Substitutions in a nanobody against a Bacillaceae DUF4288 domain-containing protein

The target is a DUF4288 domain-containing protein from Bacillaceae, possibly a single domain of it: MYNWLSIKVVANQRQDDQAAQDTYEFFHDILTEDHLVSDLSVEVSHEYYVVHYRQNGEEDSKKFPVELIEALLTSIENEPKYNHQ

The starting nanobody, numbered sequentially along its chain, is: QVQLQESGGGLVQAGGSLRLSCAASGTISNIIEMGWYRQAPGKEREFVATILWYGSTYYADSVKGRFTISRDNAKNTVYLQMNSLKPEDTAVYYCAVLLLDPDPPYEPEEYWGQGTQVTVSS

A model of the two together, with the target as the first chain:
């Protein structure tokens, strides 16, 4: 769940990063096909990302701190070597 | 605490190839990126190549098309395949790893190897 959400944030912000797009789809497929997760949705506040999902017939959710989830994107966007035009 | 060990450096003729390895050991948290930097005598350390945890790769202009970075996630090891080597590639090559601190405020932590010498003769 963490890897899927972390890359989702990167892939959404950096839509020209094909490796990020492919990795998002890879983890999404792992969740839905291998772990049988469905009804994925994400809501965000100032403090938390909350992922809602269904697995094994049960609805559940997981919370992740915003700073943790966005750390990868923040690191990339602060680094000149990753920001080619 | 993380320890980085580089290997694979040496002396090679211009046009030749070398493959560097860097193994990470110790208390390893979430790796953000692994990469290679180099420093020639009397010069500042410069960026060579990095690979992000999801596989995106980035290269300095001076090495594009000649160097390839890759990693083995199971071994926490990064590789630098250096082809078509030139005398100007002569430097000490350093492995670097950026880890995410598992505790708030989740700041990145940077770790460096001791370096491996690469010498390219004409």

All structures and binding outcomes described here are computational predictions, and none has been measured.

Trial 1 makes the CDR3 substitution L100F, and predicted affinity falls. The original leucine rests against A71 in a target helix. The phenylalanine variant cannot be placed reliably on the target, so its contacts offer no explanation. The starting design remains the current lead.

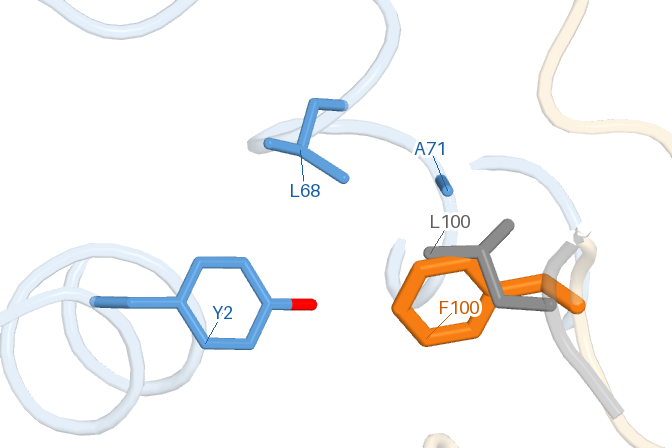
L100F is shown with the old side chain in gray, the new one in orange, and target Y2, L68 and A71 in blue. Only one of the repeated predictions is pictured each time, with dashes for its possible hydrogen bonds; a bond that most other predictions lack is treated as absent in the text.

In trial 2, L98K in CDR3 raises predicted affinity. The leucine only grazes target S75, whereas the lysine forms a salt bridge with target E79. This charge pair probably outweighs both the nearby positive charge of target K81 and the loss of a backbone hydrogen bond between binder Y54 and target T23. L98K is carried forward.

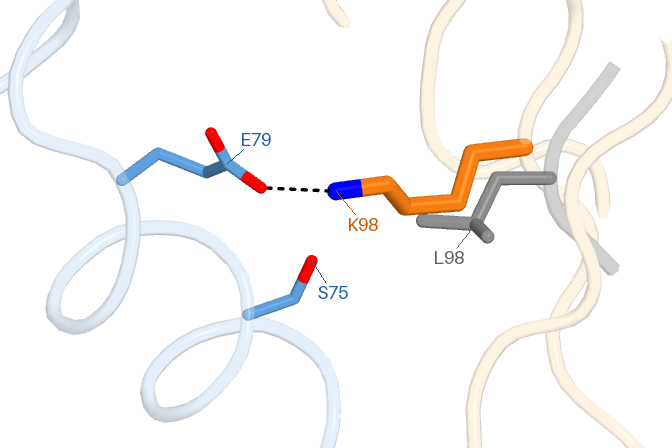
L98K is shown with target S75 and E79.

Trial 3 combines E33D in CDR1 with L100F and E110K in CDR3, and predicted affinity rises. The shorter D33 gives up a salt bridge to target K81 but still packs against and hydrogen-bonds to target Y82. F100 reaches target L68 as well as A71, and binder K98 gains a hydrogen bond to target S75. K110 replaces a residue with no stable contact and lies near target K81, a pairing of like charges that does not explain a gain. The contrast with trial 1 suggests that the effect of F100 depends on the surrounding sequence. All three substitutions enter the current lead.

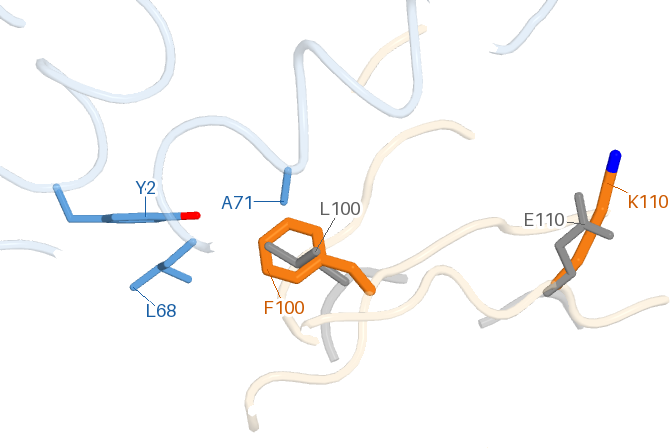
L100F and E110K are shown with target Y2, L68 and A71.

With W53I in CDR2, trial 4 brings another rise in predicted affinity. The tryptophan lies against target T23, F27 and L72, while the isoleucine touches only L72, and binder K98 loses its hydrogen bond to target S75. Lost contacts do not account for the improvement, although a compact aliphatic side chain may fit more easily here than a bulky ring. I53 is retained.

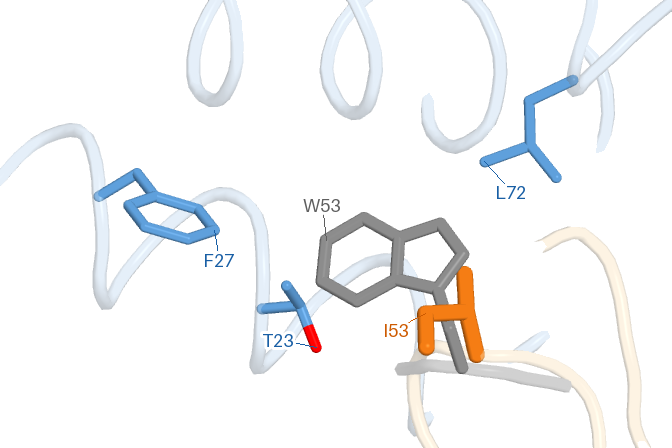
W53I is shown with target T23, F27 and L72.

Trial 5 introduces Y106R in CDR3, which lowers predicted affinity. The tyrosine packs against target E67 and L68, but the arginine finds no lasting partner, despite the negative charge on E67. In this background the substitution appears to give up packing for nothing in return, and the current lead keeps Y106.

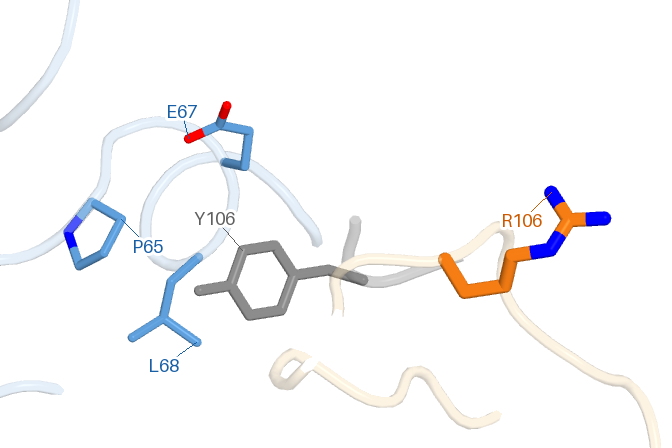
Y106R is shown with target P65, E67 and L68.

In trial 6, S56D in CDR2 makes predicted affinity fall sharply. The serine hydrogen-bonds to target D17, and the aspartate variant has no dependable binding pose. A likely reason is that a carboxylate in place of the hydroxyl both removes a hydrogen-bond donor and repels target D17. S56 stays.

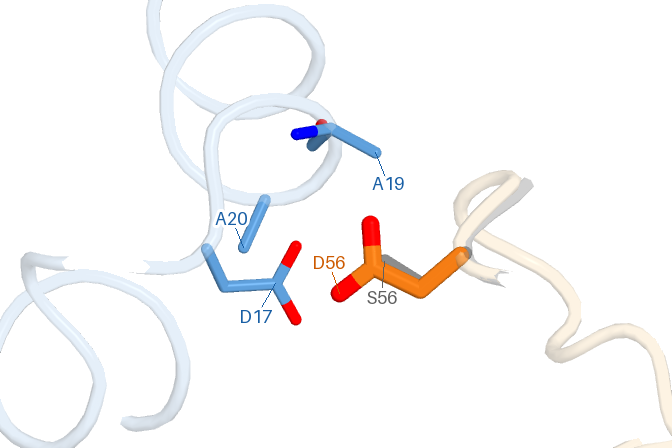
S56D is overlaid on the earlier design's pose, with target D17, A19 and A20.

Trial 7 tests I32L in CDR1, I53Y and Y106E together, and the fall in predicted affinity is large. In the current lead, I32 contacts target L72 and S75, I53 contacts target L72, and Y106 contacts target E67 and L68. No reliable complex is obtained for the variant. Altered shapes around target L72 or a new negative charge near target E67 could be responsible, but the effects cannot be separated. The set is discarded.

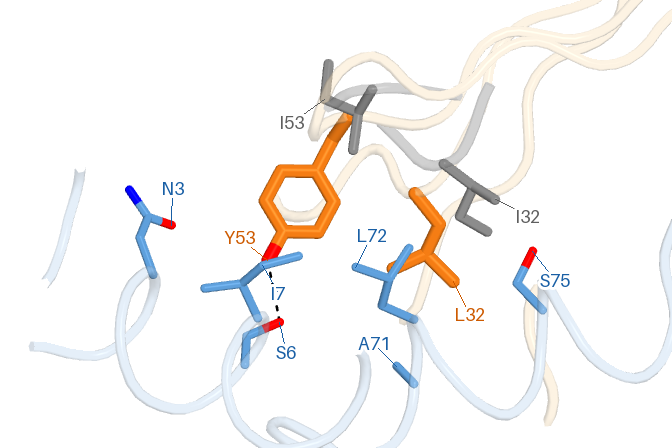
I32L and I53Y are shown with target N3, S6, I7, A71, L72 and S75.

I32V, T50I and P108S, one in each CDR, make up trial 8, and predicted affinity drops steeply. The variant's placement is uncertain, leaving only the earlier contacts as a guide. Valine shortens the side chain that meets target L72 and S75, and isoleucine removes the hydroxyl through which T50 bonds to target Y82. P108 only brushes target S75, though its rigidity may help shape the loop. Any of these could matter, and none is kept.

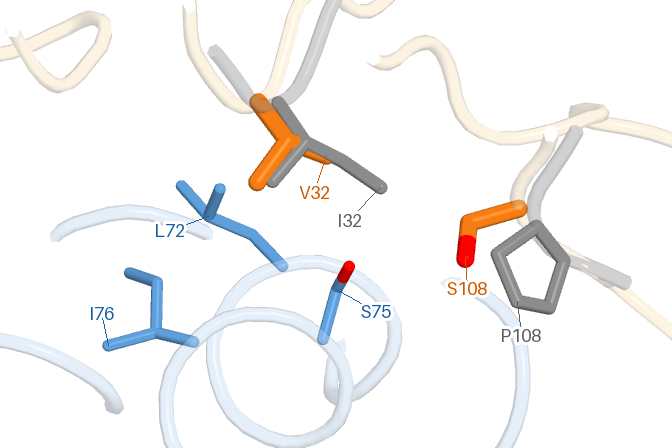
I32V and P108S are shown with target L72, S75 and I76.

Trial 9 joins N30L and D33M in CDR1 to Y59Q in CDR2, giving much lower predicted affinity. Beforehand, N30 makes marginal contact with target Y2, D33 hydrogen-bonds to target Y82, and Y59 has no persistent target contact. Loss of the carboxylate at position 33 is a plausible cause, but the variant has no trustworthy pose against which to check it. The current lead is unchanged.

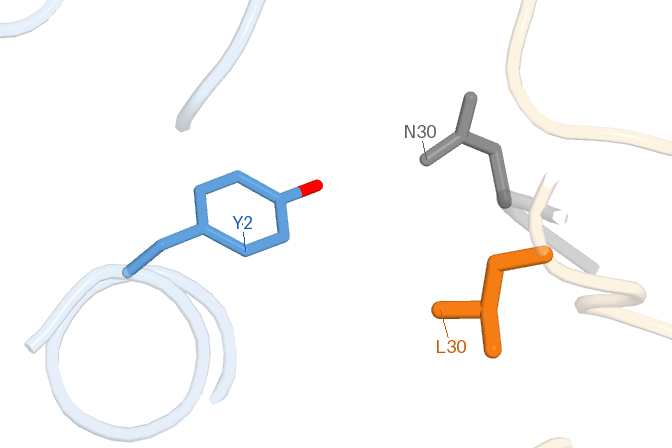
N30L is overlaid on the earlier design's pose, with target Y2.

In trial 10, G55K, S56E and F100Y together cause a large fall in predicted affinity. The variant adopts no well-defined position on the target. Lysine adds bulk where G55 in CDR2 skims target A19, and tyrosine adds a polar group where F100 meets the nonpolar target residues L68 and A71. Glutamate would again put an acid next to target D17, which is consistent with trial 6 although not isolated here. All three are dropped.

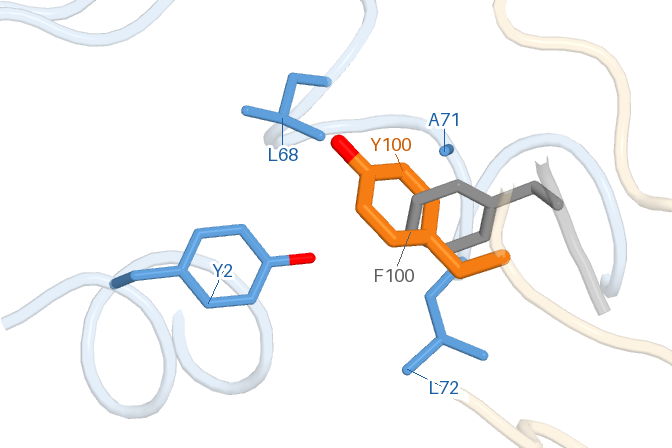
F100Y is overlaid on the earlier design's pose, with target Y2, L68, A71 and L72.

Trial 11 applies D33P, Y54F and Y106S, and predicted affinity falls far below that of the current lead. Y54 in CDR2 nestles among target I7, V10, A19, A20, T23, L72 and I76 and hydrogen-bonds to target D17. Phenylalanine preserves the ring but cannot form that bond. Proline likewise removes the group that bonds to target Y82, and serine offers little surface to target E67 and L68. With no credible pose and three simultaneous changes, the cause remains open. The variant is set aside.

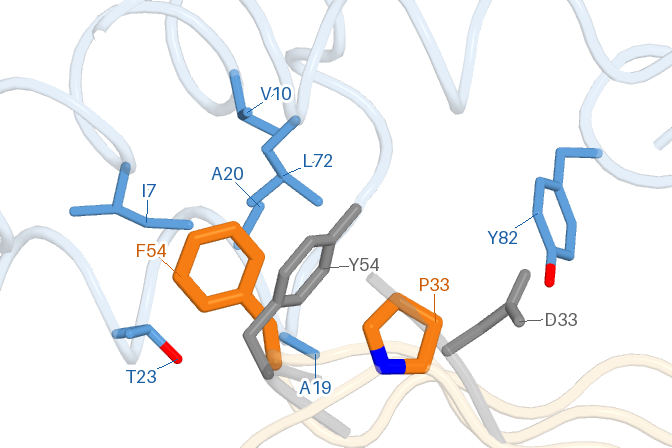
Y54F and D33P are overlaid on the earlier design's pose, with target I7, V10, A19, A20, T23, L72 and Y82.

L52M and I53F in CDR2 accompany D101G in CDR3 in trial 12, where predicted affinity falls markedly. L52 sits against target I76 and Y82 and I53 against target L72, while D101 makes no consistent contact. The variant's binding mode is unresolved. A ring at position 53 may fit poorly, in line with trial 4, but methionine could also disturb the packing and glycine could loosen the loop. None is adopted.

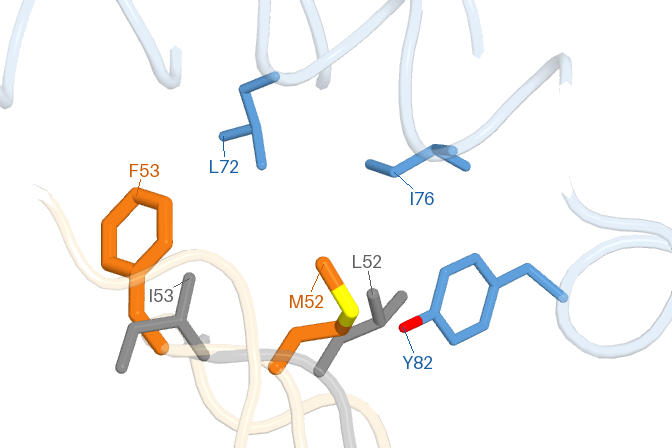
L52M and I53F are shown with target L72, I76 and Y82.

Trial 13 makes the reversion D33E, and predicted affinity falls. Glutamate keeps the contacts with target Y82 and restores the salt bridge to target K81. Elsewhere, binder K98 regains its hydrogen bond to target S75, while binder Y58 loses one to target R14. The longer side chain may shift the fit, but the contacts do not clearly explain the result. D33 stays, and the comparison shows that an added salt bridge need not improve a design.

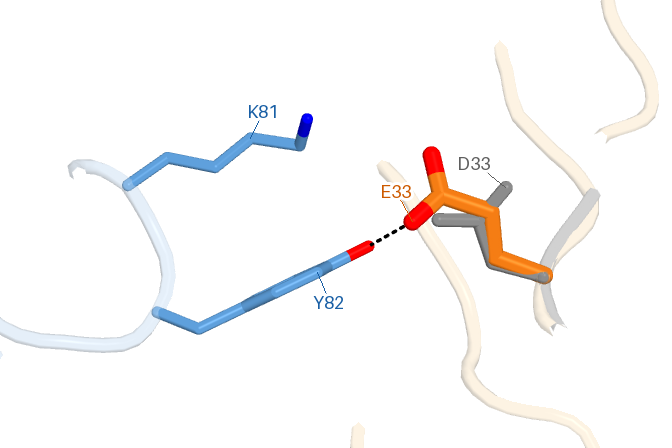
D33E is shown with target K81 and Y82.

In trial 14, Y58F in CDR2 leaves predicted affinity essentially level. Phenylalanine still packs against target Y82 but lacks the tyrosine's hydrogen bond to target R14 and its contact with target Q85. The hydroxyl therefore seems dispensable, which also makes loss of that bond a weak explanation for trial 13. The current lead retains Y58.

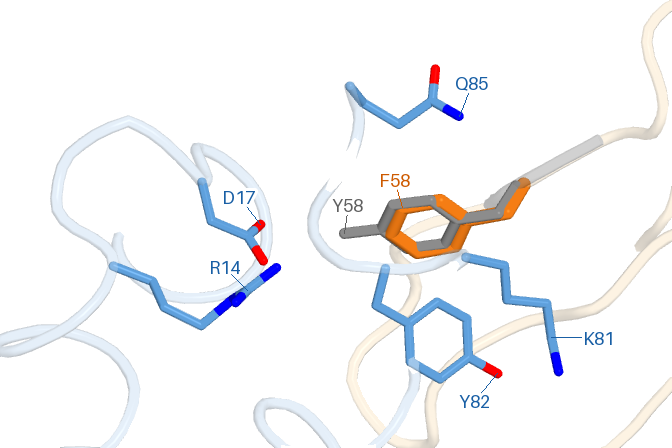
Y58F is shown with target R14, D17, K81, Y82 and Q85.

Trial 15 tests L52R, and a steep fall in predicted affinity follows. Leucine supplies a nonpolar surface to target I76 and Y82, whereas the arginine variant cannot be positioned with confidence. A long, charged side chain is probably costly to bury against this hydrophobic patch. L52 is kept.

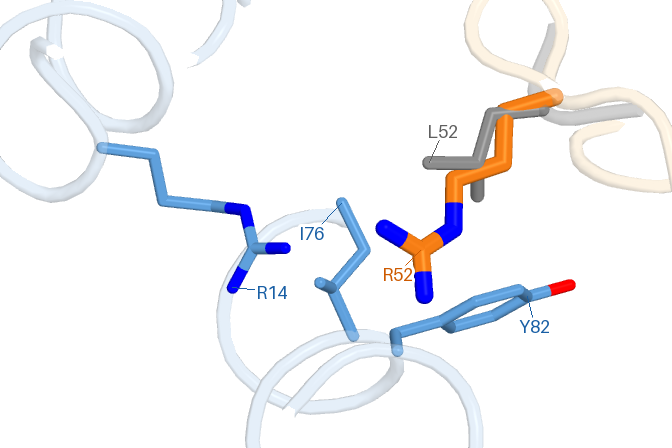
L52R is overlaid on the earlier design's pose, with target R14, I76 and Y82.

F100A, in trial 16, lowers predicted affinity greatly. The phenylalanine ring covers target L68 and A71, but alanine makes only glancing contact with target Y2 and A71. The salt bridge from binder K98 to target E79 and the hydrogen bond from binder Y58 to target R14 also disappear, and binder K110 no longer lies near target K81. Binder N30 and Y106 gain packing against target Y2 and P65, respectively. These scattered changes suggest that a large side chain at position 100 helps seat the whole interface. F100 remains.

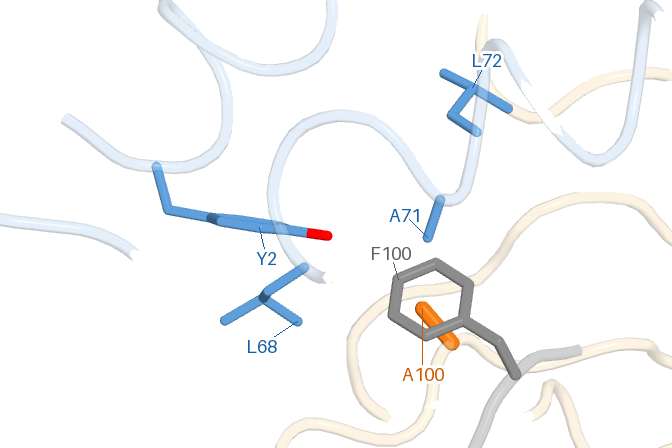
F100A is shown with target Y2, L68, A71 and L72.

Trial 17 combines T50S in CDR2 with P104Y and Y106R in CDR3, and predicted affinity rises. S50 loses the threonine's contact with target K81 but preserves the packing and hydrogen bond with target Y82. Position 104 has no stable target contact before or after. R106 gives up the tyrosine's contact with target L68 but, unlike in trial 5, packs against target E67 and forms a salt bridge with it. Binder P105 also gains contact with E67, and binder N30 and K98 gain hydrogen bonds to target Y2 and S75, respectively. Replacing P104 may let the loop present the arginine differently, although no variant tests this separately. All three substitutions are carried forward.

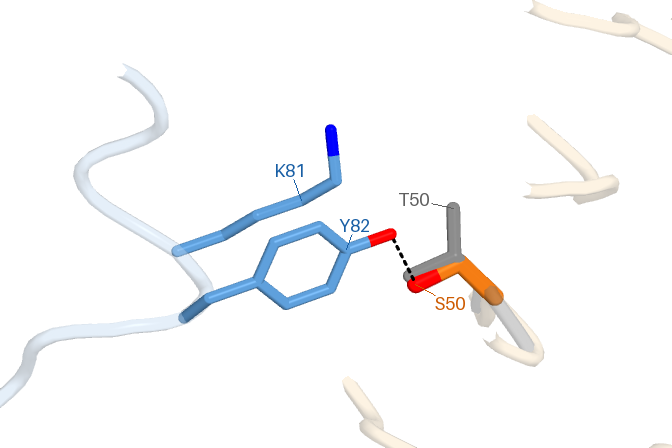
T50S is shown with target K81 and Y82.

The best design overall carries E33D, T50S, W53I, L98K, L100F, P104Y, Y106R and E110K. Its interface is confidently modelled, and its predicted affinity is far above that of the starting nanobody.

Its sequence is: QVQLQESGGGLVQAGGSLRLSCAASGTISNIIDMGWYRQAPGKEREFVASILIYGSTYYADSVKGRFTISRDNAKNTVYLQMNSLKPEDTAVYYCAVKLFDPDYPREPEKYWGQGTQVTVSS

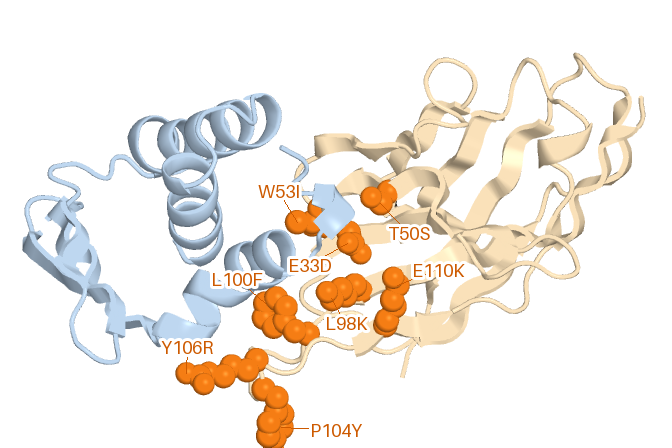
The final complex is shown with the target in pale blue, the binder in pale orange, and side chains that differ from the start as orange spheres.

Against this target, the predictions favor a hydrophobic center surrounded by matched polar groups. Binder Y54 makes the broadest contact, although it is never varied alone. Beside it, leucine at position 52 suits target I76 and Y82, and isoleucine is preferred to tryptophan at position 53, where it joins binder I32 against target L72. Position 100 appears to need a sizeable nonpolar side chain near target A71, with phenylalanine succeeding only in the company of other substitutions.

Around this center, the predictions favor lysine at position 98 opposite target E79, a neutral hydrogen-bond donor such as serine at position 56 opposite target D17, and aspartate over glutamate at position 33 opposite target Y82. Target Y82 also meets a small hydroxyl-bearing residue at position 50 and a ring at position 58, where tyrosine and phenylalanine serve about equally. Binder framework residues Y37 and F47 contact target K81 but are untested. Arginine at position 106 pairs with target E67 when introduced with T50S and P104Y, yet is unfavorable alone. The changes most clearly to avoid, each with a large predicted cost on its own, are an acid at position 56, arginine at position 52 and truncation to alanine at position 100.